Interviewer: The target is a putative phage associated protein: MPTITRKVNPRNQVGATPWGNSHKLQYPLRTAANGGAIDADSSAPIAIGDKVRLGRIPAGSLLADSLMVISTAFTAGVTANIGFEYIDGVDSTAAPQDDDYFAAAAVLSSAALLRKTTPTMPVTLPKDAWLIATFAGANNAKVARLDMVLSLASEGVA

The starting nanobody, numbered sequentially along its chain, is: QVKLEESGGGSVQTGGSLRLTCAASGRDSSIKAIGWFRQAPGKEREFVSGIKWRRGLTGYADSVKGRFTISRDNAKNTVDLQMNSLKPEDTAIYYCAASKYFFGRLYEGLVEYWGQGTQVTVSS

Folding the sequences together gives this model.
Amino acid sequence: MPTITRKVNPRNQVGATPWGNSHKLQYPLRTAANGGAIDADSSAPIAIGDKVRLGRIPAGSLLADSLMVISTAFTAGVTANIGFEYIDGVDSTAAPQDDDYFAAAAVLSSAALLRKTTPTMPVTLPKDAWLIATFAGANNAKVARLDMVLSLASEGVA
Amino acid sequence: QVKLEESGGGSVQTGGSLRLTCAASGRDSSIKAIGWFRQAPGKEREFVSGIKWRRGLTGYADSVKGRFTISRDNAKNTVDLQMNSLKPEDTAIYYCAASKYFFGRLYEGLVEYWGQGTQVTVSS
């Protein structure tokens, strides 16, 4: 199954601040008319079983919450799991990789605003990870957009 | 590498019950779900039921909802399919399947490991 990697924009990173230790990272995914990811290492239509790496989650991040914004619907029937996997390809017993950590079989075929849909405990990542979306249900064949907004905490002292 | 072995197949009359067991041996930490497909004579293989290992989420084909129940036993490393109220159209070879992904169901093209299959026959 192909893995599709988005081009990462490092300017989206925010450091710890004196008034708090939480921050948000935004991970857009746009698709072209043929249904393929824009600004990625593949432009082929996103198909059932495809995994899209939306961007990086830094080591040390506490995974607290997420918001998924679907501003332009995907093709009817398209669903996705939203989760994470480690960049080095090696799992962790302390924080096991989880392809549906943030969302399981989320419906992408309607515009929506969805908070984290899974009852998973907060975990602190021991190492850098990919935020991933794994697609199912149908192949995408249209222009679409979703944004994942992660609410993260990091160790900080005010 | 995972090896899947099915058991529990056989013949029953309409309305009867059978319990299938899939025993998984070996290790592949990428496998997240185990389930069942079936193939009736002259038909394509179809999804029956699946279970996500970590959280116990289950899925069923519409044709078996309410009659079949999938469960797991982590100590024995087995997955059971309890089949009640069996009908002649449930007659098929039943295959255990293991997959990296679970989307409320398994997709045949995403299955990493297959069992050998066990025959279930439901007579009128």

Designer: Every structure and binding outcome here is predicted from modelled complexes, not measured.

Interviewer: Take R54L/L57K/K100R. Binder residues Arg54 and Leu57 in CDR2 and Lys100 in CDR3 have no steady target contact. Is this predicted to do anything to binding at all?

Designer: Yes, it weakens it, so the starting design remains the parent. The variant has no reliable placement on the target, and the old contacts don't explain why.

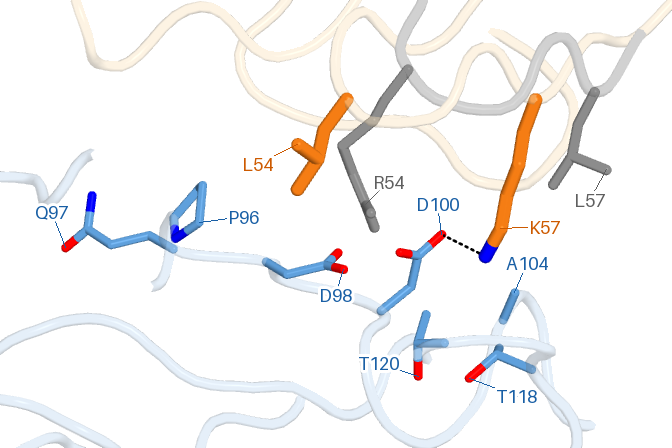
R54L and L57K near target Pro96, Asp98 and Asp100, with old side chains gray, new ones orange and target residues blue. Only one of the repeated predictions is pictured each time, with dashes for its possible hydrogen bonds; a bond that most other predictions lack is treated as absent in the text.

Interviewer: In R54H/Y101W/F103L/Y107L, binder Arg54 has no steady partner. In CDR3, Tyr101 rests on target Met1 and Thr134, Phe103 on target Asn81, Thr134, Phe135 and Ala136, and Tyr107 on target Ala136, with a hydrogen bond to the Gly137 backbone. Does this sacrifice predicted strength?

Designer: Yes, strength is sacrificed, and no dependable pose emerges. Changing these aromatics together may spoil the fit against the target's strands, though no single substitution can be blamed.

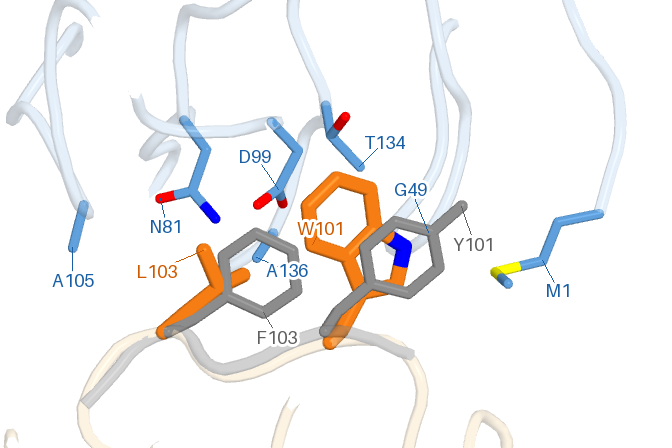
Y101W and F103L, laid onto the parent's pose, near target Met1, Asn81 and Thr134.

Interviewer: Consider R55Y/K100R/G104L/G109E. Binder Arg55 in CDR2 forms a salt bridge with target Asp100, while the three CDR3 residues make no lasting contact. Is this variant predicted to bind more strongly?

Designer: Yes, it appears to, and it becomes the parent. Binder Tyr55 hydrogen-bonds to target Asp98 and lies against it and Thr120. Binder Leu104 covers target Ala104 and Ala105, Glu109 grazes target Ile48, and Arg100 stays free. Binder Leu57 also reaches target Pro119, while Tyr107 loses its hydrogen bond. The added packing plausibly helps, but the credit belongs to the group.

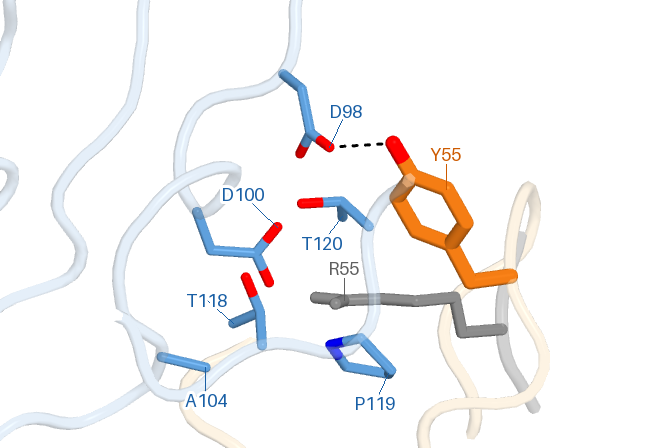
R55Y near target Asp98, Asp100 and Thr120.

Interviewer: Binder Leu57 now leans on target Pro119. Does L57K alone do anything to predicted binding?

Designer: Not really, it's neutral, and the parent stays. Binder Lys57 forms a salt bridge with target Asp100 and Lys52 gains one with target Asp99, but Tyr55 loses its hydrogen bond. The new charge pairs may just offset what is given up.

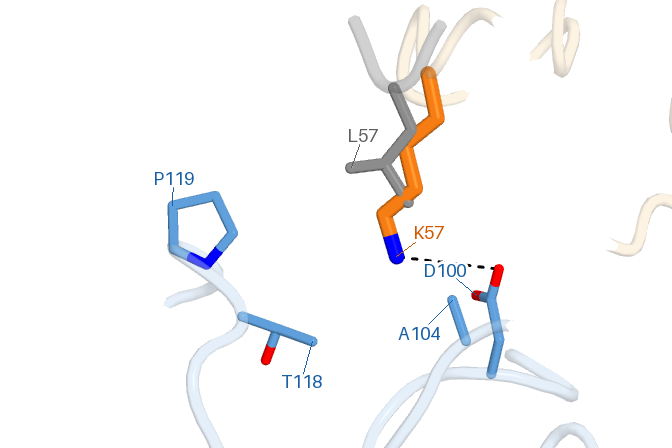
L57K near target Asp100 and Pro119.

Interviewer: What about R54H/Y101I/L110R? Binder Arg54 touches target Pro96 and hydrogen-bonds to the Gln97 backbone, Tyr101 meets target Met1 and Thr134, and Leu110 in CDR3 has no steady contact in this parent. Is strength sacrificed in the model?

Designer: Yes, it drops, and the binder's placement becomes uncertain. Losing the tyrosine ring or adding charge at binder position 110 could be responsible, but neither can be separated from R54H.

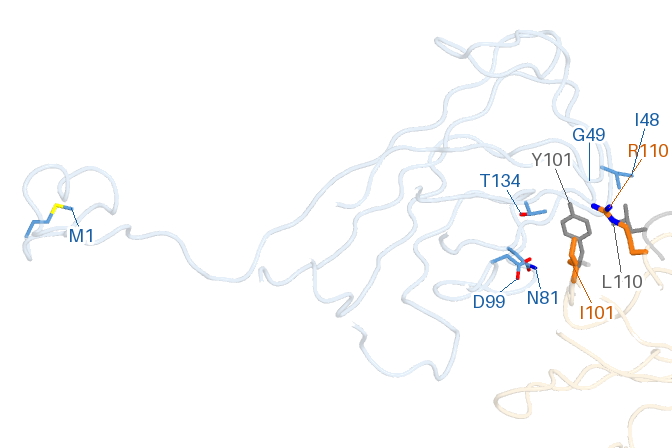
Y101I and L110R near target Met1, Ile48 and Thr134.

Interviewer: In I34M/L57K/S99A, binder Leu57 sits on target Pro119, while Ile34 in CDR1 and Ser99 in CDR3 have no regular partners. Is stronger binding predicted?

Designer: Yes, much stronger, and this is the new parent. Binder Lys57 lies against target Asp100 and pairs with its charge, while Lys52 and Arg54 gain salt bridges to target Asp99 and Asp91, respectively. Binder Tyr55 loses its hydrogen bond and its contact with target Thr120. Since L57K alone is neutral, the gain seems to need Met34, Ala99 or both. Neither engages the target, so they may support the binder's loops.

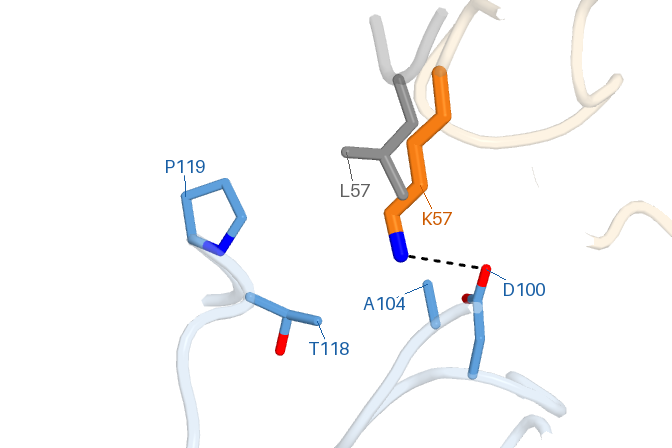
L57K near target Asp100, Thr118 and Pro119.

Interviewer: Next is R54L/Y55R/K57R/R105P. Binder Arg54 engages target Asp91, Pro96 and Gln97, Tyr55 rests on target Asp98, Lys57 pairs with target Asp100, and Arg105 in CDR3 has no steady partner. Any predicted effect on binding?

Designer: Yes, it weakens greatly, with no convincing pose. Proline restricts the backbone and might distort CDR3, but the CDR2 substitutions could equally be at fault.

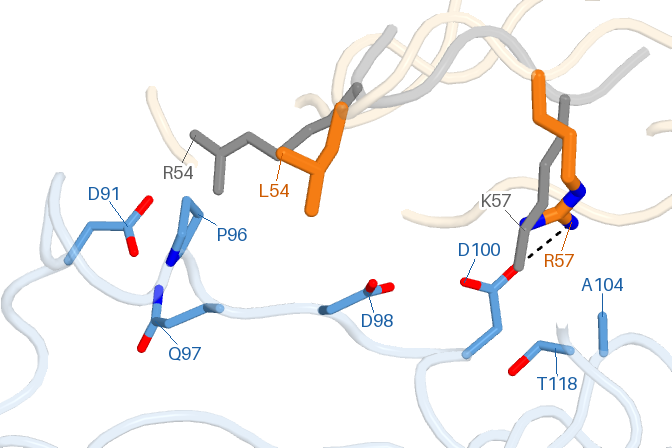
R54L and K57R near target Asp91, Pro96 and Asp100.

Interviewer: Binder Leu110 nestles against target Ile48 and Gly49 in the current parent. Does L110Q sacrifice predicted strength?

Designer: Yes, a great deal, and the model no longer settles on a pose. Glutamine is close to leucine in size but carries a polar amide, which probably suits this nonpolar patch poorly.

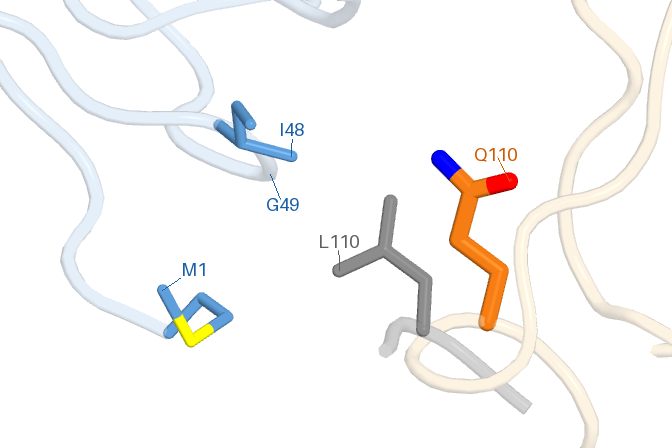
L110Q near target Met1, Ile48 and Gly49.

Interviewer: R54Y/Y101W/L110I alters binder Arg54, which touches target Asp91, Pro96 and Gln97, Tyr101, on target Thr134, and Leu110, on target Ile48 and Gly49. Is it expected to bind more strongly?

Designer: No, far more weakly, and without a reliable placement. Tryptophan keeps an aromatic ring and isoleucine stays nonpolar, so shape may matter as well as chemistry, although R54Y confounds that reading.

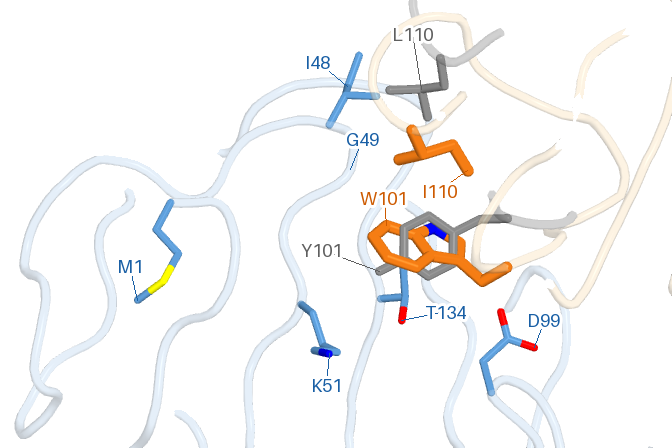
Y101W and L110I near target Met1, Ile48 and Thr134.

Interviewer: Binder Phe103 lies across target Asn81, Thr134, Phe135 and Ala136. Does F103N do anything to modelled binding?

Designer: Yes, it weakens it severely, leaving no trustworthy pose. The broad ring probably anchors CDR3 on these strands, and a small polar asparagine cannot cover the same surface.

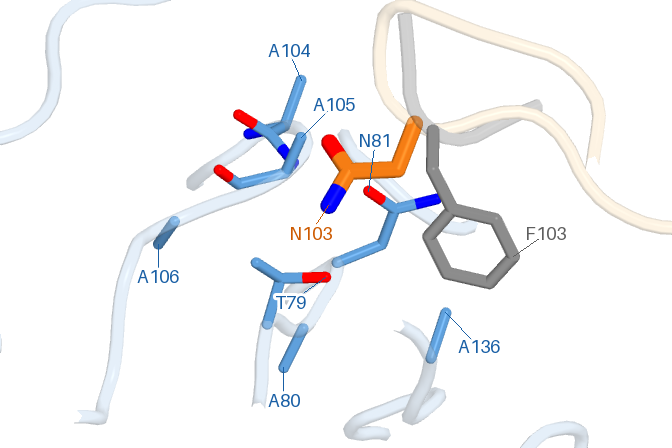
F103N, laid onto the parent's pose, near target Thr79, Asn81 and Ala136.

Interviewer: Binder Arg100 only brushes target Met1. Does R100V cost any predicted strength?

Designer: No, strength is preserved, though the parent is kept. Binder Val100 settles against target Met1, and Phe103 adds contacts with target Ala80 and Ala105. The arginine's charge seems dispensable, and extra contacts bring no evident gain.

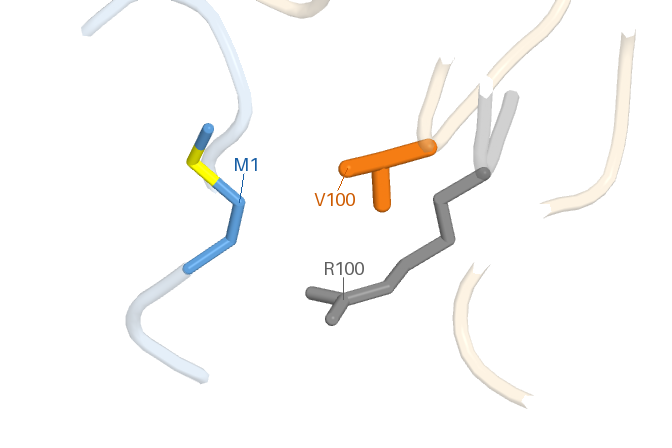
R100V beside target Met1.

Interviewer: Binder Glu109 rests against target Ile48. Is the E109D variant predicted to bind more strongly?

Designer: No, it appears to bind more weakly. Binder Asp109 has no steady contact. The charge is unchanged, so the likely issue is reach, since aspartate is one methylene shorter.

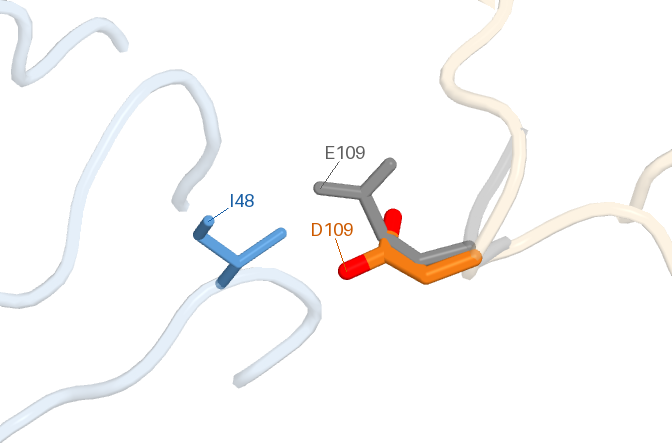
E109D beside target Ile48.

Interviewer: In F103I/L104V/Y107I, binder Phe103 covers target Asn81 and Thr134 through Ala136, Leu104 meets target Ala104 and Ala105, and Tyr107 meets target Ala136 and Gly137. Does predicted binding change at all?

Designer: Yes, it falls sharply, and no clear pose remains. The replacements are all nonpolar, but smaller and branched near the backbone. Together they probably leave too much of the surface uncovered.

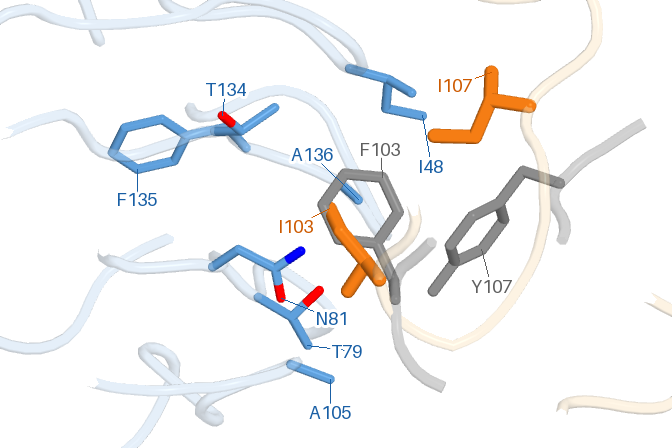
F103I and Y107I near target Asn81, Phe135 and Ala136.

Interviewer: And Y55Q/Y101F/F103S/Y107D? Binder Tyr55 touches target Asp98, Tyr101 target Thr134, Phe103 the target strands around Asn81 and Phe135, and Tyr107 target Ala136 and Gly137. Is computed strength sacrificed?

Designer: Yes, heavily, and the pose is unresolved. Serine at binder position 103 is a suspect, given F103N. With so much changed, we can't judge the subtler Y101F.

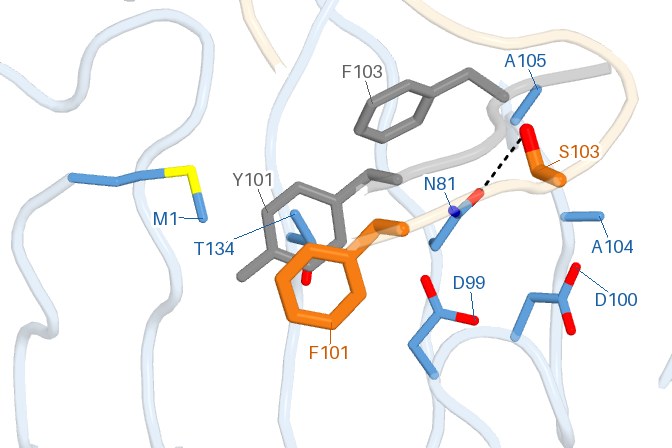
F103S and Y101F near target Met1, Asn81 and Thr134.

Interviewer: Take R54Q/L104I/Y107H. Binder Arg54 contacts target Asp91, Pro96 and Gln97, Leu104 covers target Ala104 and Ala105, and Tyr107 lies on target Ala136 and Gly137. Does the model have it binding more strongly?

Designer: No, much more weakly. Binder Gln54 keeps only target Pro96, Ile104 retains both target alanines, and His107 hardly reaches target Ala136. Reduced packing at binder position 107 is one plausible cause, but it isn't isolated.

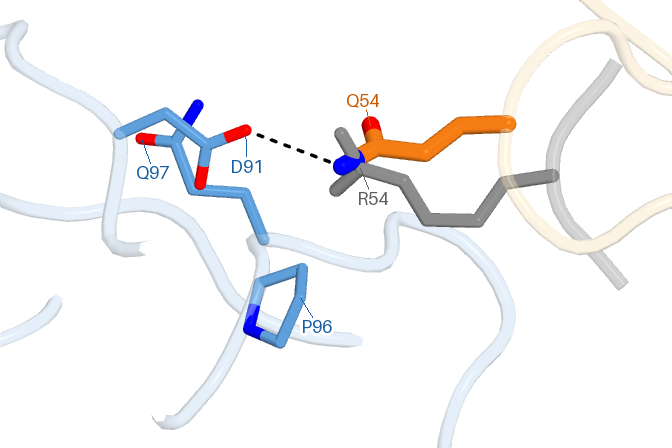
R54Q near target Asp91, Pro96 and Gln97.

Interviewer: Binder Arg54 has its salt bridge to target Asp91, its packing on Pro96 and its hydrogen bond to the Gln97 backbone. Does R54L alone do anything to predicted binding?

Designer: Yes, it strengthens it, and this becomes the parent. Binder Leu54 fits against target Pro96 and Asp98, while Tyr55 leaves Asp98. Compact nonpolar packing may be worth more here than a flexible arginine's polar bonds. R54L also appears in designs that fare worse, so its value seems to depend on the accompanying residues.

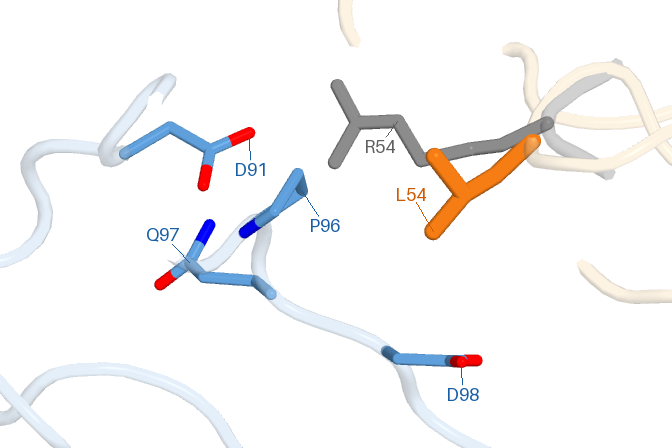
R54L near target Asp91, Pro96 and Asp98.

Interviewer: Binder Tyr101 sits against target Met1 and Thr134. Does Y101N sacrifice predicted strength?

Designer: Yes, by a wide margin, and the binder has no dependable placement. Asparagine probably can't span that patch. Designs with tryptophan, isoleucine or phenylalanine here also lose ground, consistent with a specific fit for tyrosine, though all carry other substitutions.

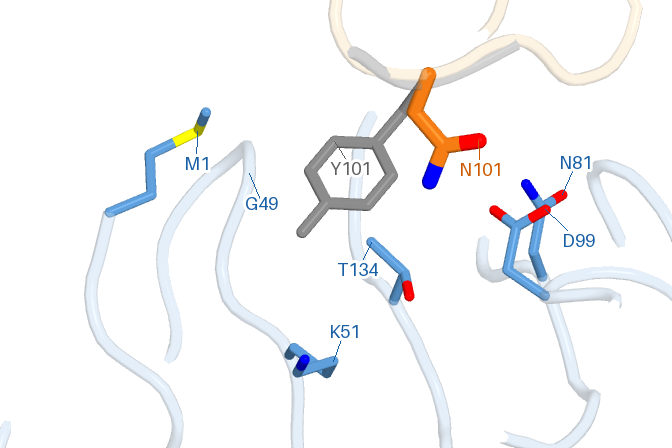
Y101N, laid onto the parent's pose, near target Met1, Gly49 and Thr134.

Interviewer: Which design comes out best overall?

Designer: The one carrying I34M/R54L/R55Y/L57K/S99A/K100R/G104L/G109E. It is predicted to bind far more strongly than the start, with moderate confidence in its interface. Its sequence is: QVKLEESGGGSVQTGGSLRLTCAASGRDSSIKAMGWFRQAPGKEREFVSGIKWLYGKTGYADSVKGRFTISRDNAKNTVDLQMNSLKPEDTAIYYCAAARYFFLRLYEELVEYWGQGTQVTVSS

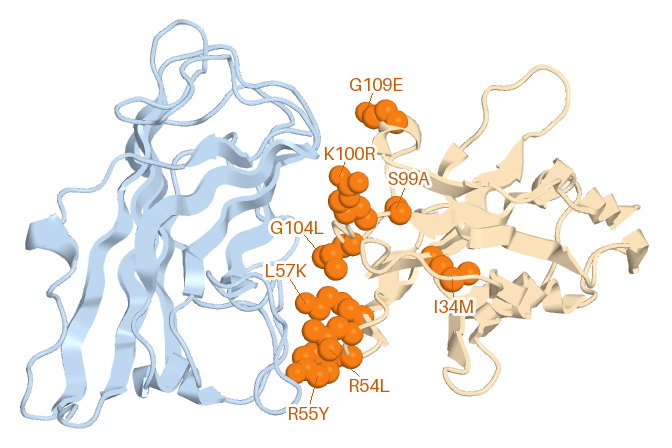
The whole final complex, with the target pale blue, the binder pale orange and side chains that differ from the start as orange spheres.

Interviewer: So what does this target want from a binder?

Designer: The predictions favor aromatic and nonpolar packing from CDR3. Binder Phe103 covers the target strands at Asn81 and Thr134 through Ala136, Tyr101 lies on target Met1 and Thr134, and Leu110 on target Met1, Ile48 and Gly49. Single substitutions support each of these. Binder Leu104 on target Ala104 and Ala105, Tyr107 on target Ala136 and Gly137, and Phe102's backbone hydrogen bond to target Asn81 complete that surface.

In CDR2, the models favor positive charge facing the target's acidic loop, with binder Lys52 pairing with target Asp98, Asp99 and Asp100, and Lys57 with Asp100. Beside them, leucine suits binder position 54, against target Pro96, and Tyr55 rests on target Thr120. Binder Met34 and Ala99 are worth keeping together, while position 100 tolerates arginine or valine.

The predictions argue against polar amides at binder positions 101, 103 and 110, shortening Glu109, and replacing several CDR3 aromatics at once. They also caution that a new salt bridge need not strengthen binding, nor a lost one weaken it.